Reshaping a minibinder against a Staphylococcus phosphoribosylglycinamide synthetase C domain

The starting design is an 85-residue minibinder that lies against the strands of its target, a phosphoribosylglycinamide synthetase C domain-containing protein from Staphylococcus. All structures and binding effects described here are computed, and none has been measured.

Target sequence: DDVVVGVMLASKGYPGSYAKGTKVAGFELNDTYFVSGLRKEDDAFVTSGGRVILALGKGATIEDAQKVAYNNVEKIKSDNLFYRHDIGNKALNK

Starting binder: SLAARNYLVVLDDADPNPPPDRPLYGPDGEPITADELRRRIRSGAVQRVAIYRSRLERYGLAPLLDVEADLDEGIVLARRRADAQ

Computed backbone of the complex, before any changes:
């Protein structure tokens, strides 16, 4: 019955040229985060592709799920990722 | 290497219905085949995926996964079935 919103974070410049090997922190490998272009190097996570991580938010309404999803995005520490700020807005009619 | 159990199946474009021979991209940004992804799901190395719904069928993943939720833009969350091998 919960609504789920997922926000994709990608390497700046994707799908064009982008850097790999930039650090990403602040997340845990749990049910909130789904990983792709990310690898572990020593004790840190670094980017290895364009689309890097999907952050989920769950809630009773779309608005609640959006808020949780973007809060989970905000936990991710990186200087080299970007994401859409309007995920879920279509379901809210803007 | 990254021992992730929740896998985002990477898509290089917004096309929800790409040609069937389009490679998938794994955690290292390297192409992997649909066969390799199926093997990782069967073995339990991958437990959950986020992927366009249309690709569950195109990549032969539907028998291995149960859909848990629909996200925006035709993406679903799915979990490895208990009886997958």

Binder N6 and L8 pair their backbones with target V35, and L8 rests its side chain against target M8, F34, S36 and L54. Binder L77 covers target F34 and L56, while binder A69 and L71 meet target V4. Salt bridges join binder R48 to target D31 and binder E73 to target R84. Each step alters the baseline, the best design up to that point.

For this binder, P27S is predicted to be about binding-neutral. The loop proline makes a backbone hydrogen bond with target L38, whereas serine only grazes target V35, S36, L38 and R39. That bond appears dispensable, and the baseline stays as it is.

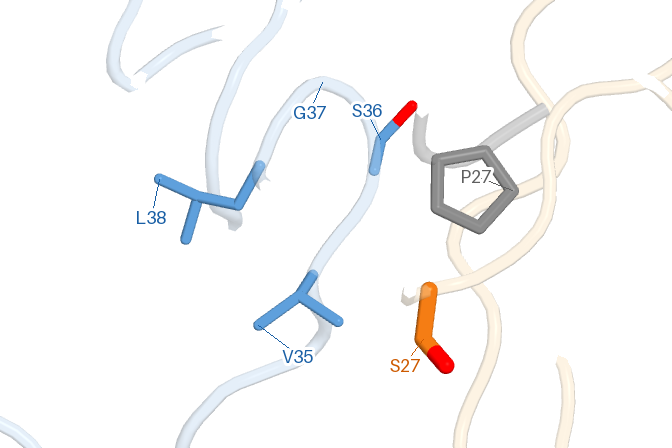
P27S near target V35, S36 and L38, with the old side chain gray, the new one orange and target residues blue. Only one of the repeated predictions is pictured each time, with dashes for its possible hydrogen bonds; the text counts only contacts that most of the models share.

With E73F in place, the binder is expected to bind worse. The loop glutamate forms a salt bridge with target R84, and phenylalanine can only lie against that arginine. Losing the charge pair is a plausible cause, although contacts also rearrange around binder N6 and L8. E73 stays.

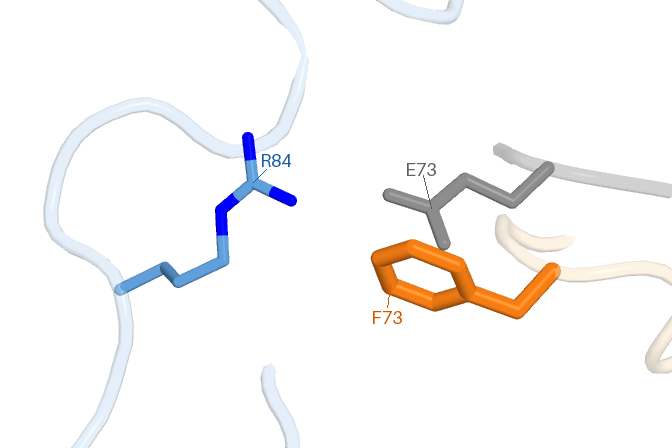
E73F beside target R84.

L11F/D72L/L77Y probably leaves the binder binding less tightly, by prediction. In the baseline, the backbone of binder L11 bonds to target R51, binder D72 bonds to the backbone of target G88, and binder L77 covers target F34 and L56. The variant cannot be placed reliably, so no replacement can be singled out, and all are dropped.

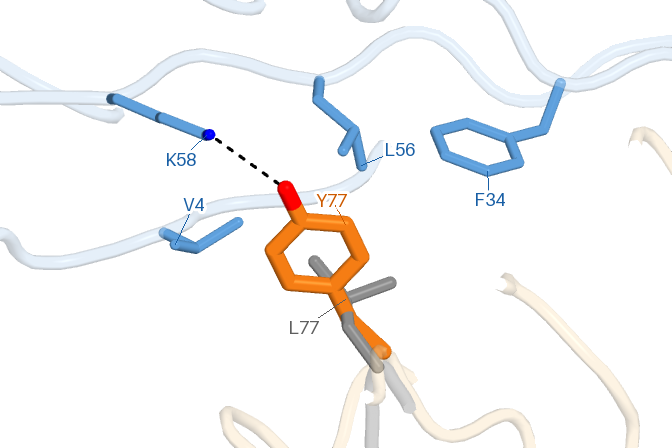
L77Y among target V4, F34, L56 and K58.

L71F is predicted to hinder binding. The leucine, on the binder's third strand, sits against target V4, and with phenylalanine the position of the binder becomes uncertain. The ring may be too bulky for this spot, so leucine remains.

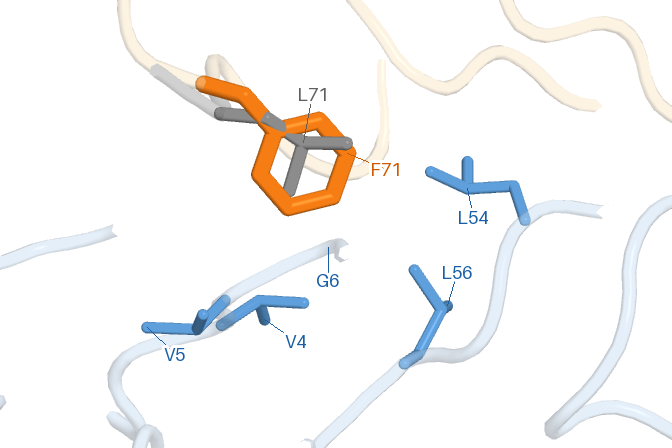
L71F, laid onto the earlier design's pose, near target V4, G6 and L56.

With D12Y, the binder's modelled binding is much worse. The loop aspartate only brushes target Y14 and R51, yet the tyrosine variant finds no dependable placement. Such light contacts do not explain so large a loss. D12 is kept.

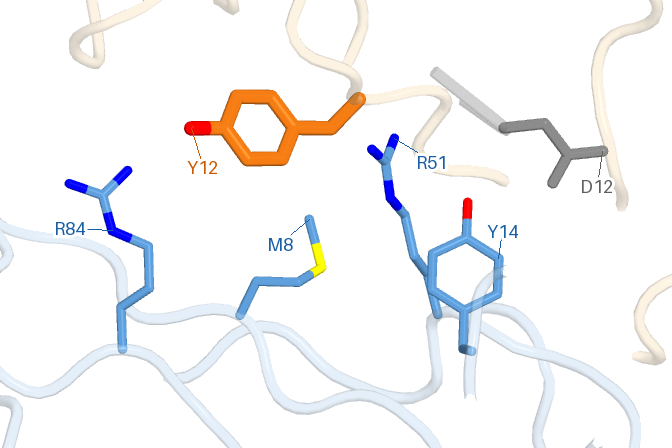
D12Y, laid onto the earlier design's pose, near target Y14 and R51.

N6P is expected to leave the binder less tightly bound. The asparagine bonds to the backbone of target N30, touches target F34 and pairs with target V35. Proline holds no lasting contact, the binder shifts, and binder L8 loses its own pairing with V35. Proline has no backbone NH to donate, which may matter at a position engaged in pairing. It is not adopted.

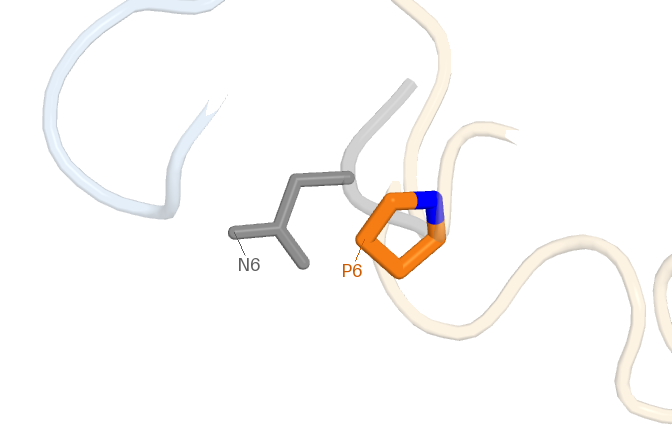
N6P, with the old binder laid onto the new pose and no target residue close enough to draw.

For this binder, N6F hinders predicted binding. Phenylalanine retains none of the asparagine's contacts, and binder L8 loses its hold on target M8, V35 and S36. Since phenylalanine does have a backbone NH, the shared problem may be loss of the polar side chain that secures this arrangement. N6 remains in the baseline.

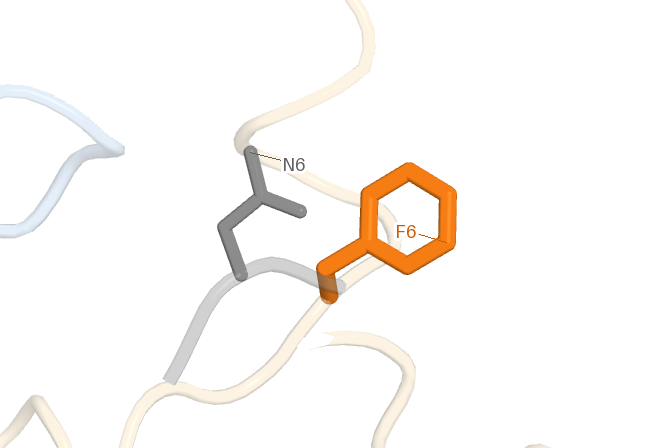
N6F, with the old binder laid onto the new pose and no target residue close enough to draw.

With R5A/Y7H/R48M in place, the binder is predicted to bind better. Binder position 5 has no stable contact before or after. On the first strand, Y7 only skims the target, but H7 hydrogen-bonds to target D31, rests against D31 and F34, and pairs with V35. Binder M48 keeps the arginine's contact with F34, giving up both the salt bridge to D31 and an unfavorable approach to target K58.

Binder V9 now pairs with target V35 and meets M8 and F34, while binder N6 and L8 recede. The strand appears to have slid by one residue, with H7 and V9 taking over their roles. The credit belongs to the three replacements together, and they form the new baseline.

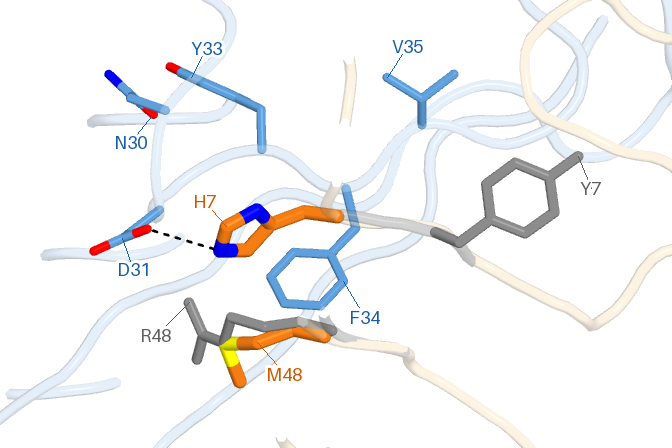
Y7H and R48M near target D31, F34 and V35.

V9I/L71A/A78V probably leaves the binder far less tightly bound in the model. Binder V9 is nestled among target M8, F34, V35, S36 and L54, binder L71 touches target V4 and G6, and binder A78 has no regular partner. The variant has no reliable placement. Enlarging one fitted side chain and shrinking another could each do harm, and the set is discarded.

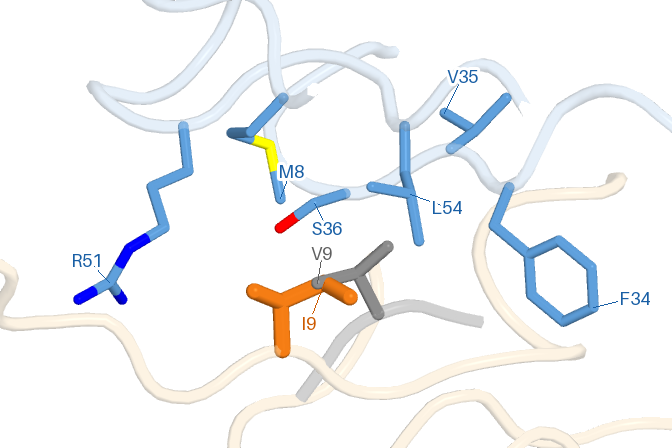
V9I among target M8, F34, V35, S36 and L54.

L71I/L77M is predicted to hinder binding severely. Binder I71 keeps target G6 but loses V4, and M77, on the fourth strand, keeps target F34 but loses L56. Both remain hydrophobic, which suggests that shape matters at one or both sites. The leucines stay.

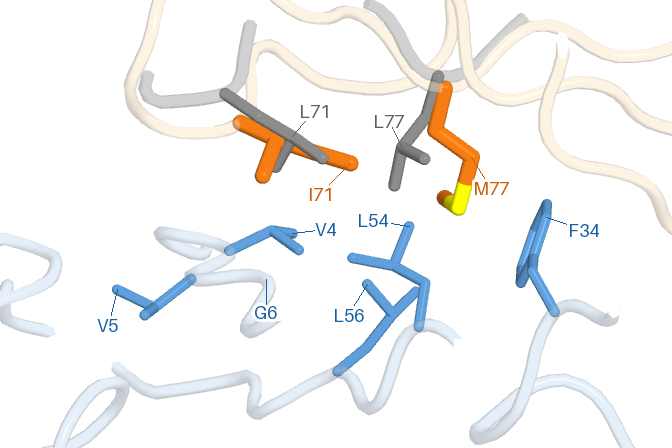
L71I and L77M near target V4, G6, F34 and L56.

With L71A alone, the binder is expected to bind far worse. Alanine hardly reaches target V4 and no longer meets G6, and binder H7 loses its packing against target D31. Taken with the phenylalanine result, this suggests a space that leucine fills without crowding. L71 is retained.

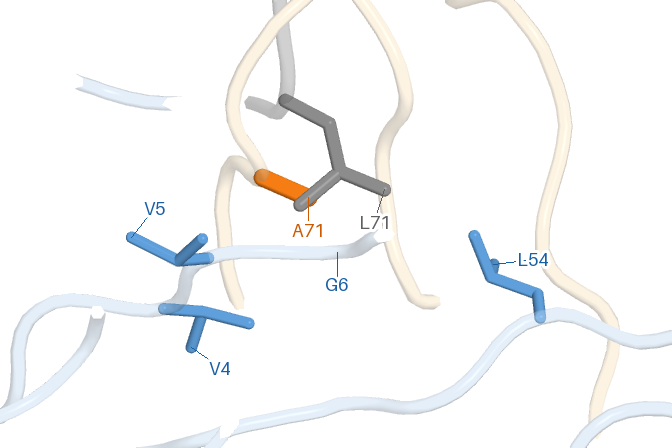
L71A near target V4, G6 and L54.

L2V/H7S/D72M leaves the binder with much weaker computed binding. Binder L2 lies against target V35, L38, R39, K40 and F45, whereas valine meets L29 instead. Serine loses the histidine's contacts, and methionine trades the bond to target G88 for contact with I87. The binder shifts, pulling its V9 off target M8 and L54. Several anchors go at once, so the cause cannot be apportioned, and none of these replacements is kept.

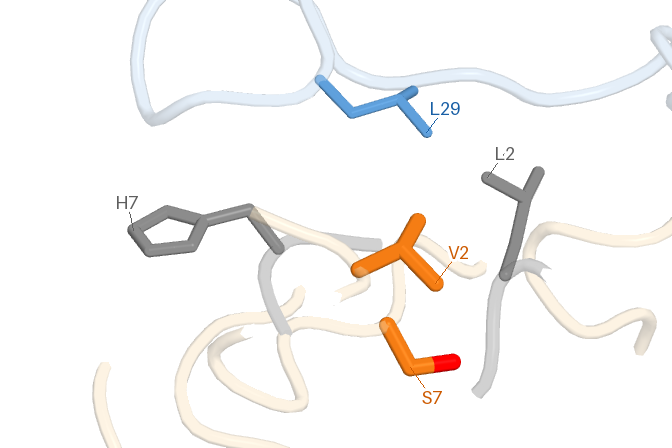
L2V and H7S, with the old binder laid onto the new pose and target L29 drawn.

For this binder, D28S/G29T/L71V is predicted to hinder binding greatly. The two binder loop positions exchange faint contacts around target L38, R39 and S48 for faint ones with R51 and Y18. Binder V71 meets target V4 and V5 in place of V4 and G6, and the binder moves. The shorter valine or the loss of a flexible glycine could be responsible. The baseline is unchanged.

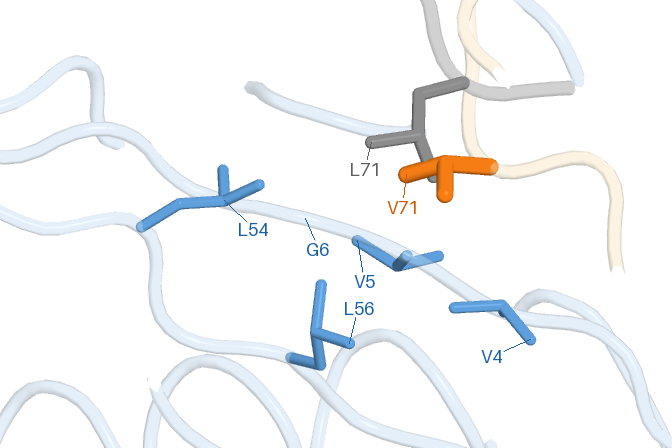
L71V near target V4, V5 and G6.

With A4D/Y25P in place, the binder is expected to bind better. Neither binder loop position holds a steady contact before or after, and binder L2 even loses target K40. The contacts do not explain the gain, although proline might stiffen its loop. Both replacements enter the baseline.

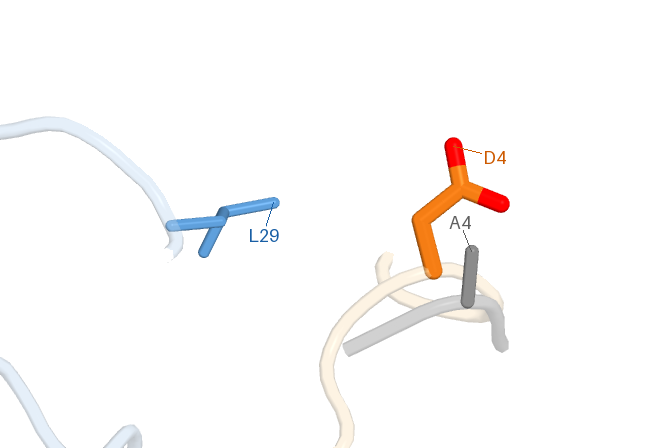
A4D near target L29.

N6P, applied to this baseline, probably leaves the binder binding more tightly, as modelled. Neither asparagine nor proline now engages the target, but binder H7 gains a bond to the backbone of target N30 and binder P27 settles against target V35. The same replacement was unfavorable when N6 belonged to the interface. With that role passed to H7, proline may instead steady the loop leading into the strand. It is carried forward.

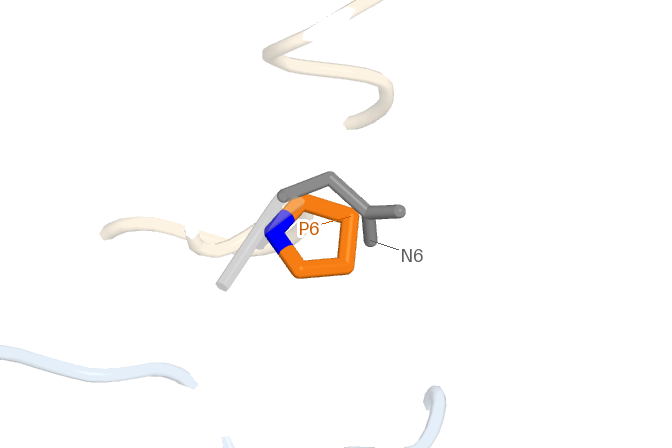
N6P, with no target residue close enough to draw.

L11D is predicted to hinder binding sharply. The leucine bonds through its backbone to target R51, while aspartate lies against R51 and forms a salt bridge. However, binder A5 and P27 lose target V35, and binder D28 loses its packing on target R39. The new charge pair apparently fails to repay those losses, and L11 stays.

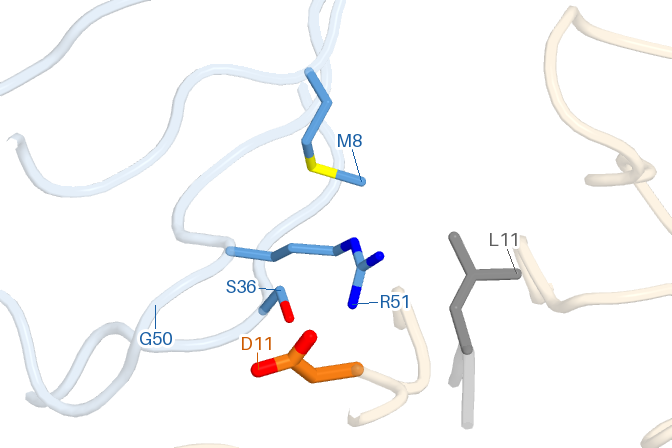
L11D near target M8, S36 and R51.

With L2Y/L8V, the binder's predicted binding is worse. Tyrosine abandons the leucine's seat against target L38, R39, K40 and F45, while binder position 8 only brushes the target with either side chain. Contacts also reshuffle around binder P27 and D28. The vacated seat is the likelier cause, though it is not tested alone. Neither replacement is kept.

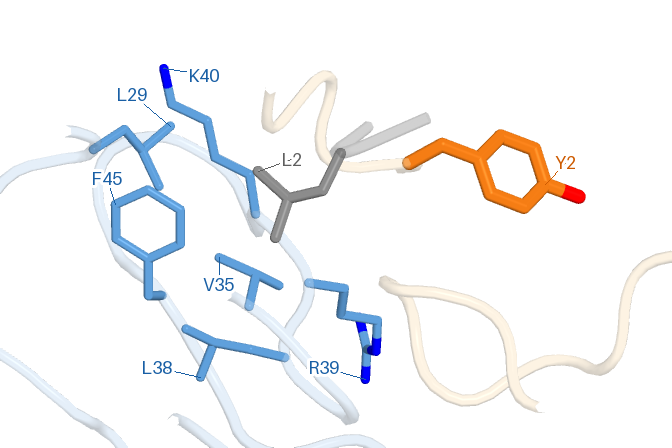
L2Y near target L38, R39, K40 and F45.

V49F/L77Y is expected to leave the binder far less tightly bound. Binder position 49 only skims target F34 in either form. Binder Y77 keeps target F34 and L56, adds V4 and hydrogen-bonds to K58, but binder H7 loses its pairing with target V35 and binder V9 loses target M8. The added bulk may pry the first strand loose, and the pair is dropped.

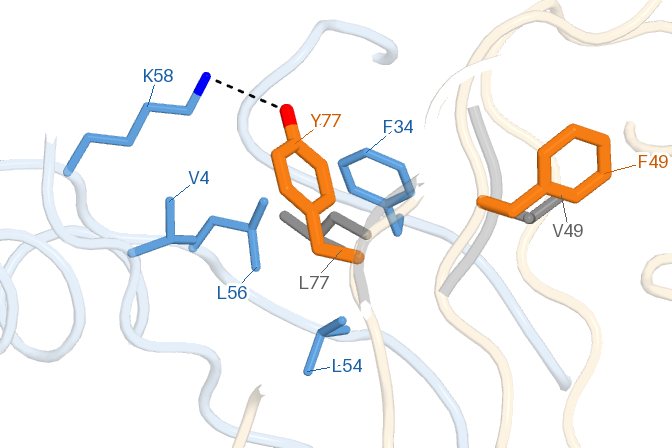
L77Y and V49F near target V4, F34, L56 and K58.

For this binder, D4A/H7Y/M48R is predicted to hinder binding. Binder position 4 remains out of contact. Tyrosine preserves the pairing with target V35 and the packing on D31 and F34, but lacks histidine's bond to N30. Arginine still touches F34 and adds a bond to the backbone of D31, while binder P27 loses V35. The result supports the three baseline residues as a group, and they stay.

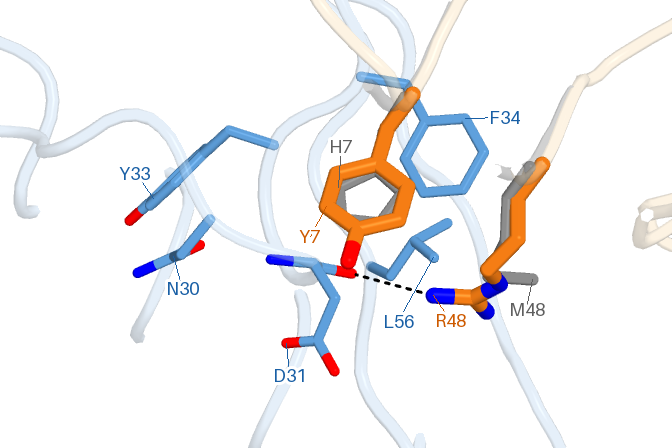
H7Y and M48R near target N30, D31 and F34.

The best design overall carries A4D/R5A/N6P/Y7H/Y25P/R48M. It is predicted to bind far better than the starting design, and its modelled interface is a confident one.

Final binder: SLADAPHLVVLDDADPNPPPDRPLPGPDGEPITADELRRRIRSGAVQMVAIYRSRLERYGLAPLLDVEADLDEGIVLARRRADAQ

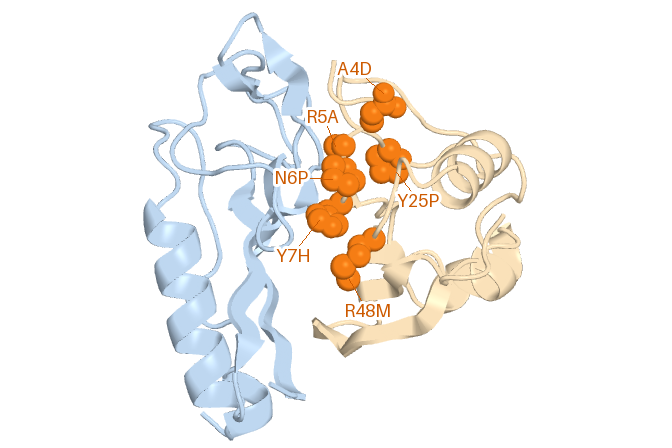
The final complex, with the target pale blue, the binder pale orange and side chains that differ from the start as orange spheres.

The predictions favor a binder that pairs a strand with target V35 and covers the hydrophobic surface around F34. Binder positions 7 and 9 carry that pairing, with a histidine that can bond near target N30 and D31 and a compact valine against M8, F34 and L54. Leucine is the preferred fit at binder 71, against target V4, where both larger and smaller residues fare worse. The favored design also keeps leucine at 77 over target F34 and L56, leucine at 2 beside target F45, methionine at 48 on F34, and glutamate at 73 opposite target R84. Proline suits binder position 6 only once that residue is outside the interface.

The predictions disfavor added aromatic bulk at these fitted sites, tyrosine at binder 12 and aspartate at binder 11. A new salt bridge or hydrogen bond appears to be a poor trade when it loosens the contacts around target V35.